Shaping a nanobody to a glycosyltransferase surface

A surface that mixes exposed aromatic rings with acidic side chains poses a chemical problem: a binder must cover the rings without stranding the charges away from water. Such is this site on a glycosyltransferase 2-like domain-containing protein from Paenibacillus larvae. All structures and binding outcomes here are computational predictions, and none has been measured.

The target sequence: MLILTWNSFNHTKKCLEALKSTLPDSMVEVVVFDNGSTYGTVPYLADQSWLVTVFQMYTAGFAEALNWALAYTDPESDVILLHNDILVQQPNWIELLQETAYSSPEAGIVGSRLLGGSETNNQQFTGIYEVKQVALTCSYWKKELLNQIGPLDMESAFYLGDADYCLKAKKAGFKVLYDGRISPVHFRHVPTEDPEL

The starting nanobody: QVQLVESGGGLVQAGGSLRLSCTASGYINSRTIMAWYRQAPGKERELVAAISYYGRTLYADSVKGRFTISRDNTKNTVSLQMDSLKPEDTAVYYCNAHLPVVRRGEDYDFWGQGTQVTVSS

Numbering is sequential along each chain, with no antibody scheme. The binder's CDR1 and CDR2 meet a target helix bearing Trp68, Ala71 and Tyr72, while CDR3 follows the target strand from Val52 to Phe55. Each variant is built on and compared with the template, the best design so far.

For L58F+H98L, the short version is likely worse binding. In the template, binder Leu58 rests against target Asn67 and Trp68, and binder His98 hydrogen-bonds to the backbone of target Phe55. Leucine cannot make that bond, but the variant has no reliable model, so neither substitution can be singled out.

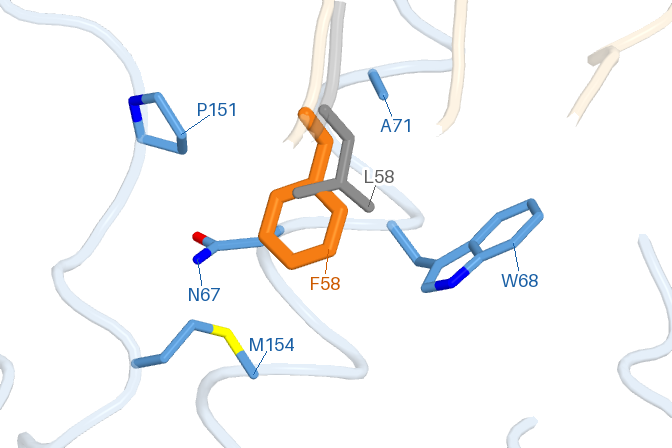
L58F beside target Asn67, Trp68, Pro151 and Met154, with the old side chain gray, the new one orange and target residues blue. These views use one predicted model apiece and draw its polar contacts as dashes; the text counts only contacts that most of the models share.

The binder with S52K+R56K should bind far less avidly than the template, by prediction. In CDR2, Ser52 only grazes target Ala71, whereas Arg56 hydrogen-bonds to target Thr73 and Asn147. The variant's placement is uncertain; crowding at 52 and lost bonds at 56 are both plausible causes.

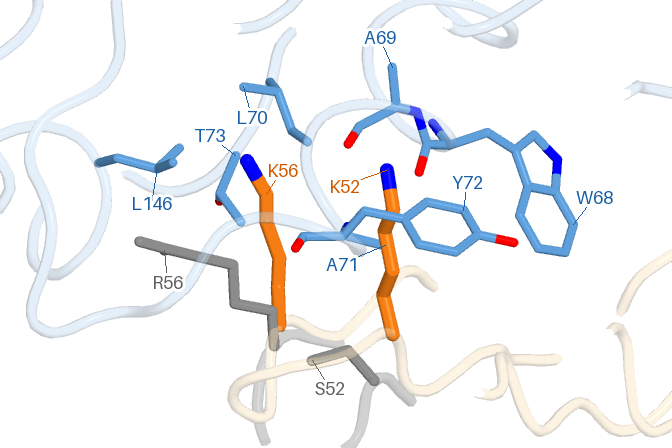
S52K+R56K laid onto the earlier design's pose, near target Trp68, Ala71, Thr73 and Leu146.

Swapping in I33V+D109N leaves a stronger predicted binder, which becomes the template. Val33 in CDR1 keeps isoleucine's contacts with target Ala71 and Tyr72 but not Trp68, and Asn109 in CDR3 touches target Met57 as aspartate did. The contacts do not explain the gain. Shedding a negative charge near an acidic target may help, though neither substitution is tested alone.

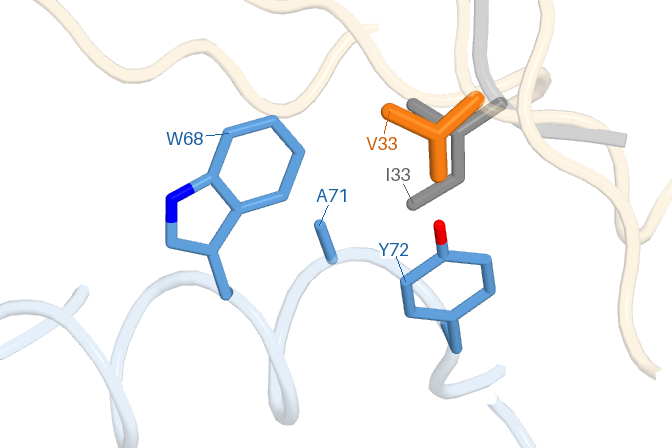
I33V with target Trp68, Ala71 and Tyr72.

If we introduce Y54D, the prediction is looser binding. The tyrosine in CDR2 lies across target Asp74 and Pro75, while aspartate reaches only the proline. Losing a broad ring and putting a carboxylate near Asp74 probably both cost something.

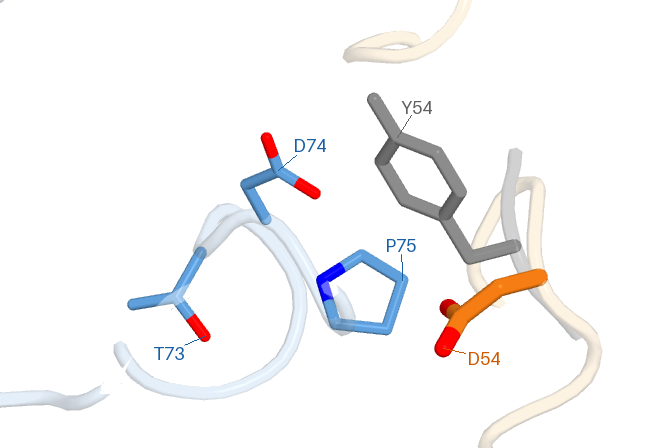
Y54D with target Thr73, Asp74 and Pro75.

For S52G, the short version is likely better binding, and the glycine is carried forward. Binder Ser52 sits against target Ala71 in this template, and glycine scarcely brushes it. Removing the side chain may let CDR2 settle more comfortably against the helix.

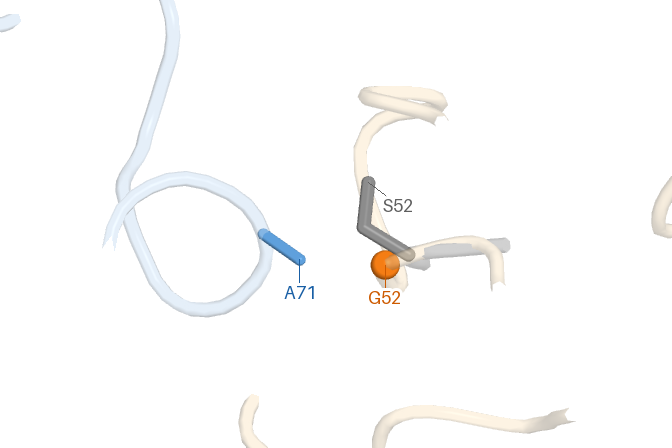
S52G next to target Ala71.

With R56K alone, the binder is expected to bind less avidly than the template. Its arginine touches target Leu70 and Pro75 and hydrogen-bonds to Thr73 and Asn147; lysine keeps only the Thr73 bond. Since the charge is unchanged, the reach and multiple donors of the flat guanidinium group seem to be what count.

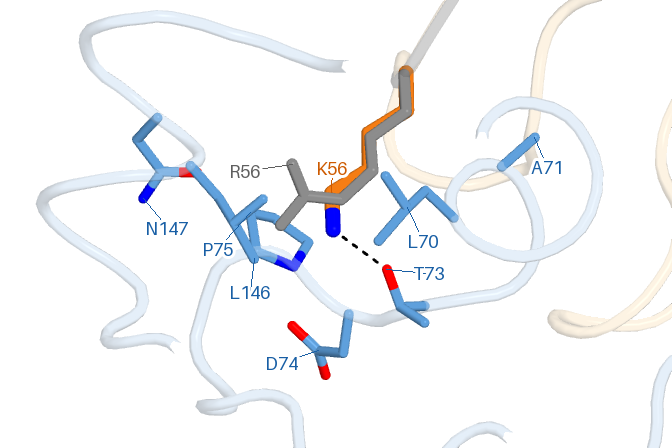
R56K among target Leu70, Thr73, Pro75 and Asn147.

Swapping in R56S+N109Y gives a much weaker predicted binder, with no dependable docking. Serine is too short to reproduce arginine's bonds to target Thr73 and Asn147, and tyrosine adds bulk where the binder meets target Met57. The first fits the lysine result, but the second may contribute.

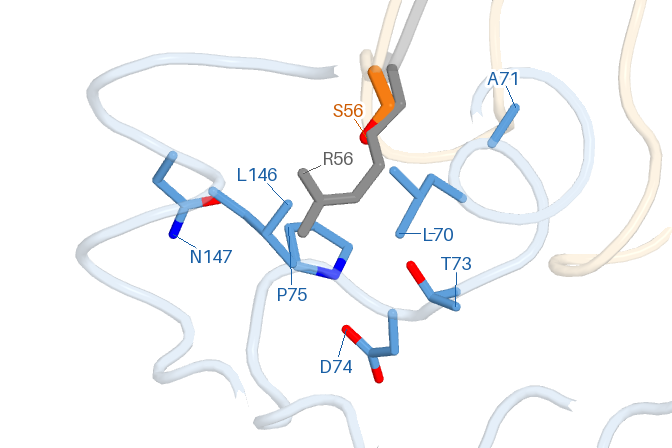
R56S among target Leu70, Thr73, Pro75 and Asn147.

If we introduce P100Y, we expect far looser binding. Pro100 in CDR3 nestles among target Val52, Val54 and Tyr72. The variant cannot be placed with confidence, but a tyrosine is probably too large for that hollow.

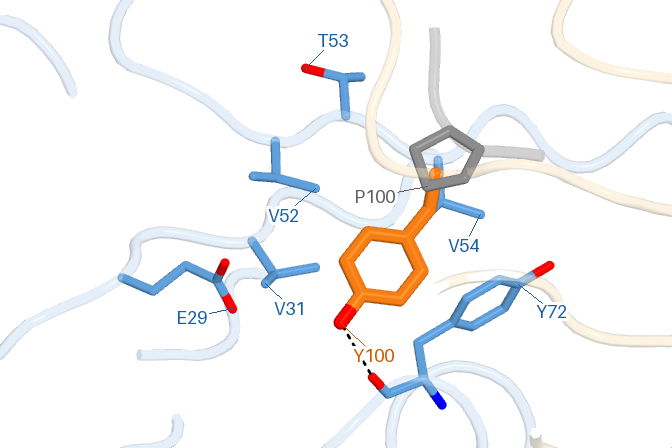
P100Y with target Val52, Thr53, Val54 and Tyr72.

For Y54F, the short version is likely no change in binding, and the template keeps its tyrosine. Phenylalanine covers target Asp74 and Pro75 just as before, suggesting that the ring does the work and the hydroxyl is dispensable.

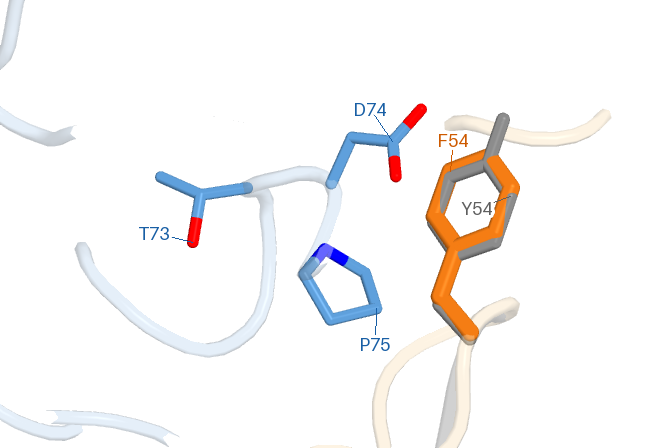
Y54F with target Thr73, Asp74 and Pro75.

The binder with A50M should bind less avidly than the template in these calculations. Ala50 in CDR2 touches target Trp68, and methionine extends to Asn67 and Ala71 as well. The added contact does not pay, perhaps because a long side chain crowds a close fit against the helix.

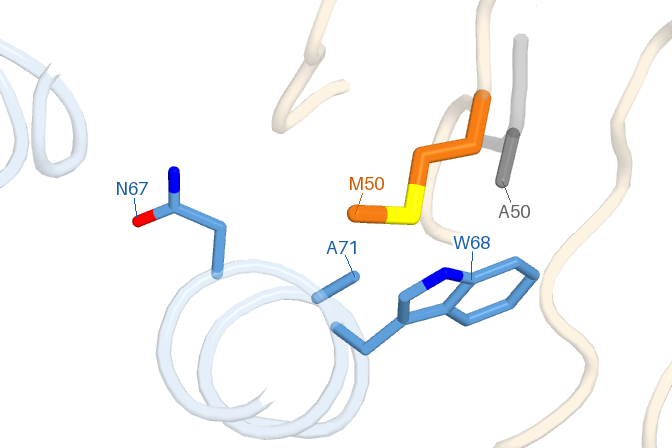
A50M against target Asn67, Trp68 and Ala71.

Swapping in G52A+T57Q leaves a much weaker predicted binder. In CDR2, the new methyl at 52 presses on target Ala71, while Gln57 loses threonine's faint contact with target Pro151. Binder Val33 and framework Tyr37, both touching target Trp68 in this template, come away from it. The methyl may be wedging the surfaces apart, although its effect is not isolated.

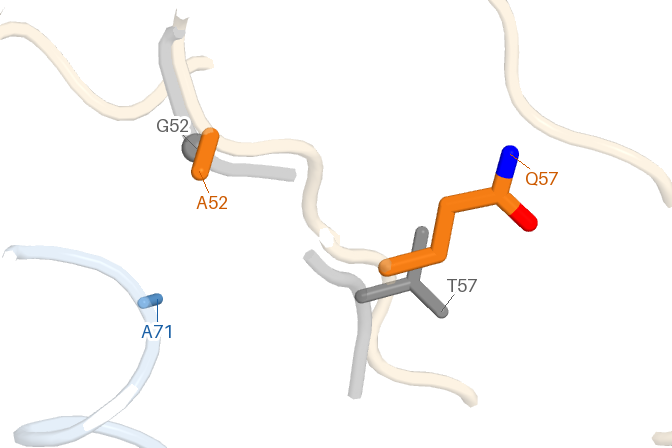
G52A+T57Q, with target Ala71 drawn.

If we introduce R31N, the models point to looser binding. Arg31 in CDR1 forms a salt bridge with target Glu29 and leans on target Val52. Asparagine keeps only the valine contact, so the missing charge pair is the likely cause.

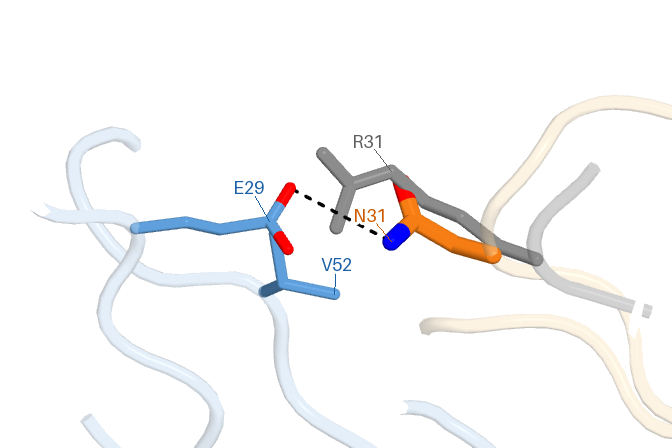
R31N with target Glu29 and Val52.

For R31L+R56Y, the short version is likely far worse binding. Leucine cannot pair with target Glu29, and tyrosine is poorly suited to bridging target Thr73 and Asn147. No trustworthy complex emerges, but the loss agrees with the single substitutions at both arginines.

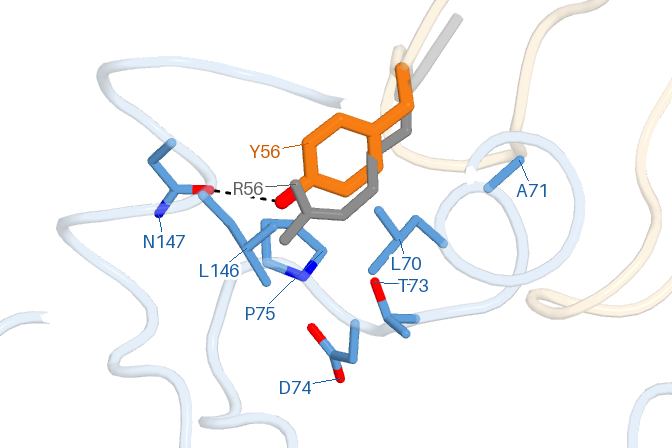
R56Y among target Leu70, Thr73, Pro75 and Asn147.

With L58F alone, the binder is predicted to bind more avidly, and this becomes the template. Phenylalanine retains leucine's contacts with target Asn67 and Trp68 and also reaches Pro151 and Met154, apparently filling spare hydrophobic space. Elsewhere, binder Ala35 meets target Trp68, binder Leu47 meets target Glu64, and binder Tyr37 hydrogen-bonds to target Tyr58.

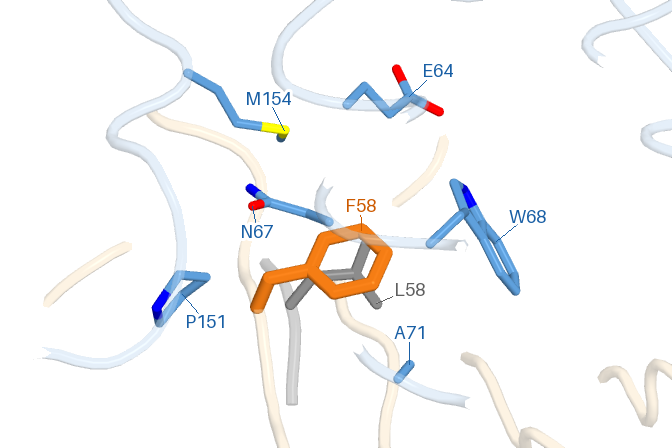
L58F with target Asn67, Trp68, Pro151 and Met154.

Swapping in Y54N+F58V gives a far weaker predicted binder. Asn54 keeps target Pro75 but loses Asp74, and Val58 touches only target Asn67, giving up Trp68, Pro151 and Met154. Binder Tyr37 also lets go of target Tyr58. Removing both CDR2 rings probably leaves too much surface uncovered, though their shares cannot be separated here.

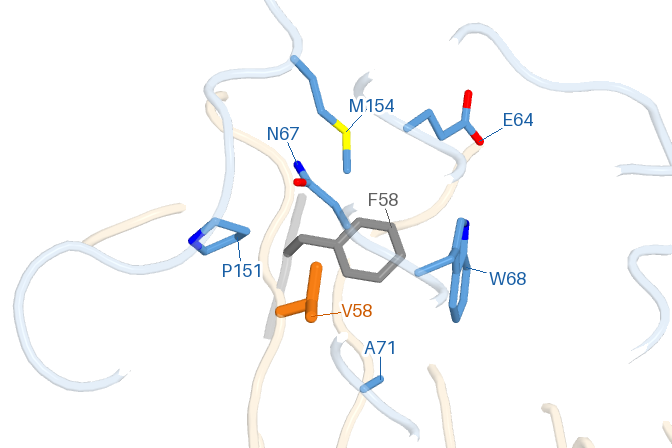
F58V with target Asn67, Trp68, Pro151 and Met154.

If we introduce H98L+P100A, we expect tighter binding, and the pair enters the template. In CDR3, Leu98 gives up histidine's side-chain hydrogen bonds to target Phe55 and Tyr72, keeps the backbone bond to Tyr72 and the Trp68 contact, and adds target Val54. Ala100 only skims the hollow that proline occupied. Leucine may suit these nonpolar neighbors better, with alanine giving the loop room, but neither earns the credit alone. L58F and H98L, unfavorable together in the starting design, now coexist, so context evidently matters.

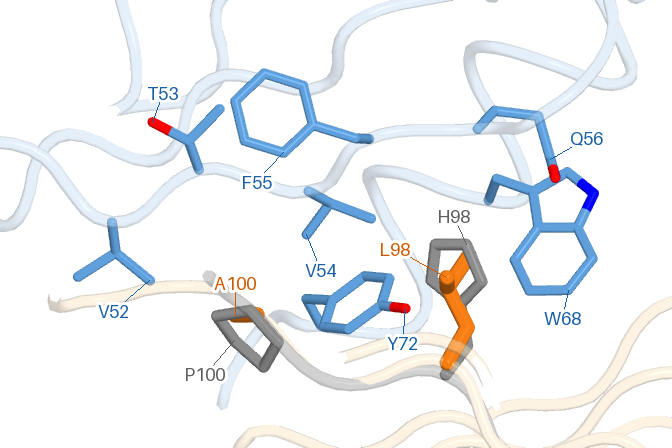
H98L+P100A with target Val52, Val54, Phe55, Trp68 and Tyr72.

For Y54N alone, the short version is likely far worse binding. Asparagine hydrogen-bonds to the target backbone at Leu70, Ala71 and Thr73, and touches Ala71 and Pro75, but leaves Asp74. Meanwhile binder Ala35 loses target Trp68, and binder Tyr37 loses target Tyr58. The new bonds apparently cannot repay the missing ring, and may pull the binder off its seat.

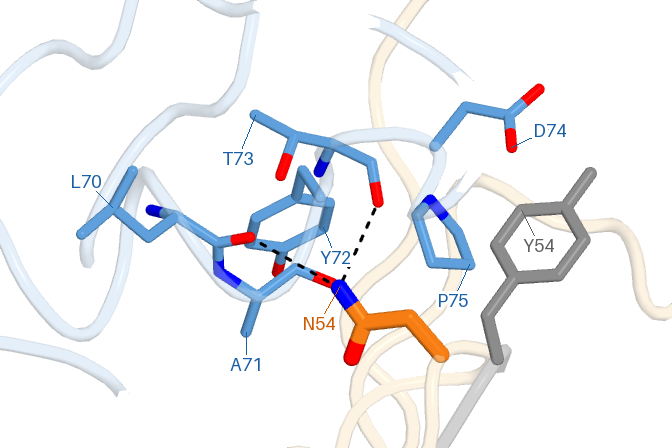
Y54N with target Leu70, Ala71, Thr73, Asp74 and Pro75.

The best design overall carries I33V+S52G+L58F+H98L+P100A+D109N. It has a confidently modelled interface and is predicted to bind far better than the start.

Its sequence: QVQLVESGGGLVQAGGSLRLSCTASGYINSRTVMAWYRQAPGKERELVAAIGYYGRTFYADSVKGRFTISRDNTKNTVSLQMDSLKPEDTAVYYCNALLAVVRRGEDYNFWGQGTQVTVSS

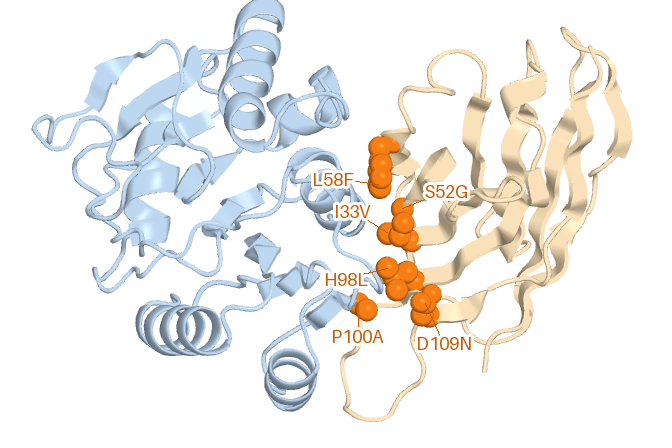
The final complex, with the target pale blue, the binder pale orange and side chains that differ from the start as orange spheres.

The predictions favor a binder that surrounds target Trp68 with nonpolar side chains, here Val33, Ala35, Tyr37, Leu47, Phe58 and Leu98. They favor rings where there is surface to cover: phenylalanine at binder position 58, reaching target Pro151 and Met154, and tyrosine or phenylalanine at 54, over target Asp74 and Pro75. Where the fit is close they favor small residues: alanine at binder position 50, glycine at 52 and, alongside Leu98, alanine at 100.

Among polar contacts, the models prefer binder Arg31 for target Glu29 and binder Arg56 for target Thr73 and Asn147. Binder Val101 also pairs its backbone with target Thr53, and binder Arg104 and Lys64 form salt bridges with target Asp47 and Asp153, though none of these positions is varied. The changes to avoid, on these predictions, are added bulk at binder positions 50, 52 or 100, a small polar residue at 54, and replacement of Arg31 or Arg56, even by lysine at the latter.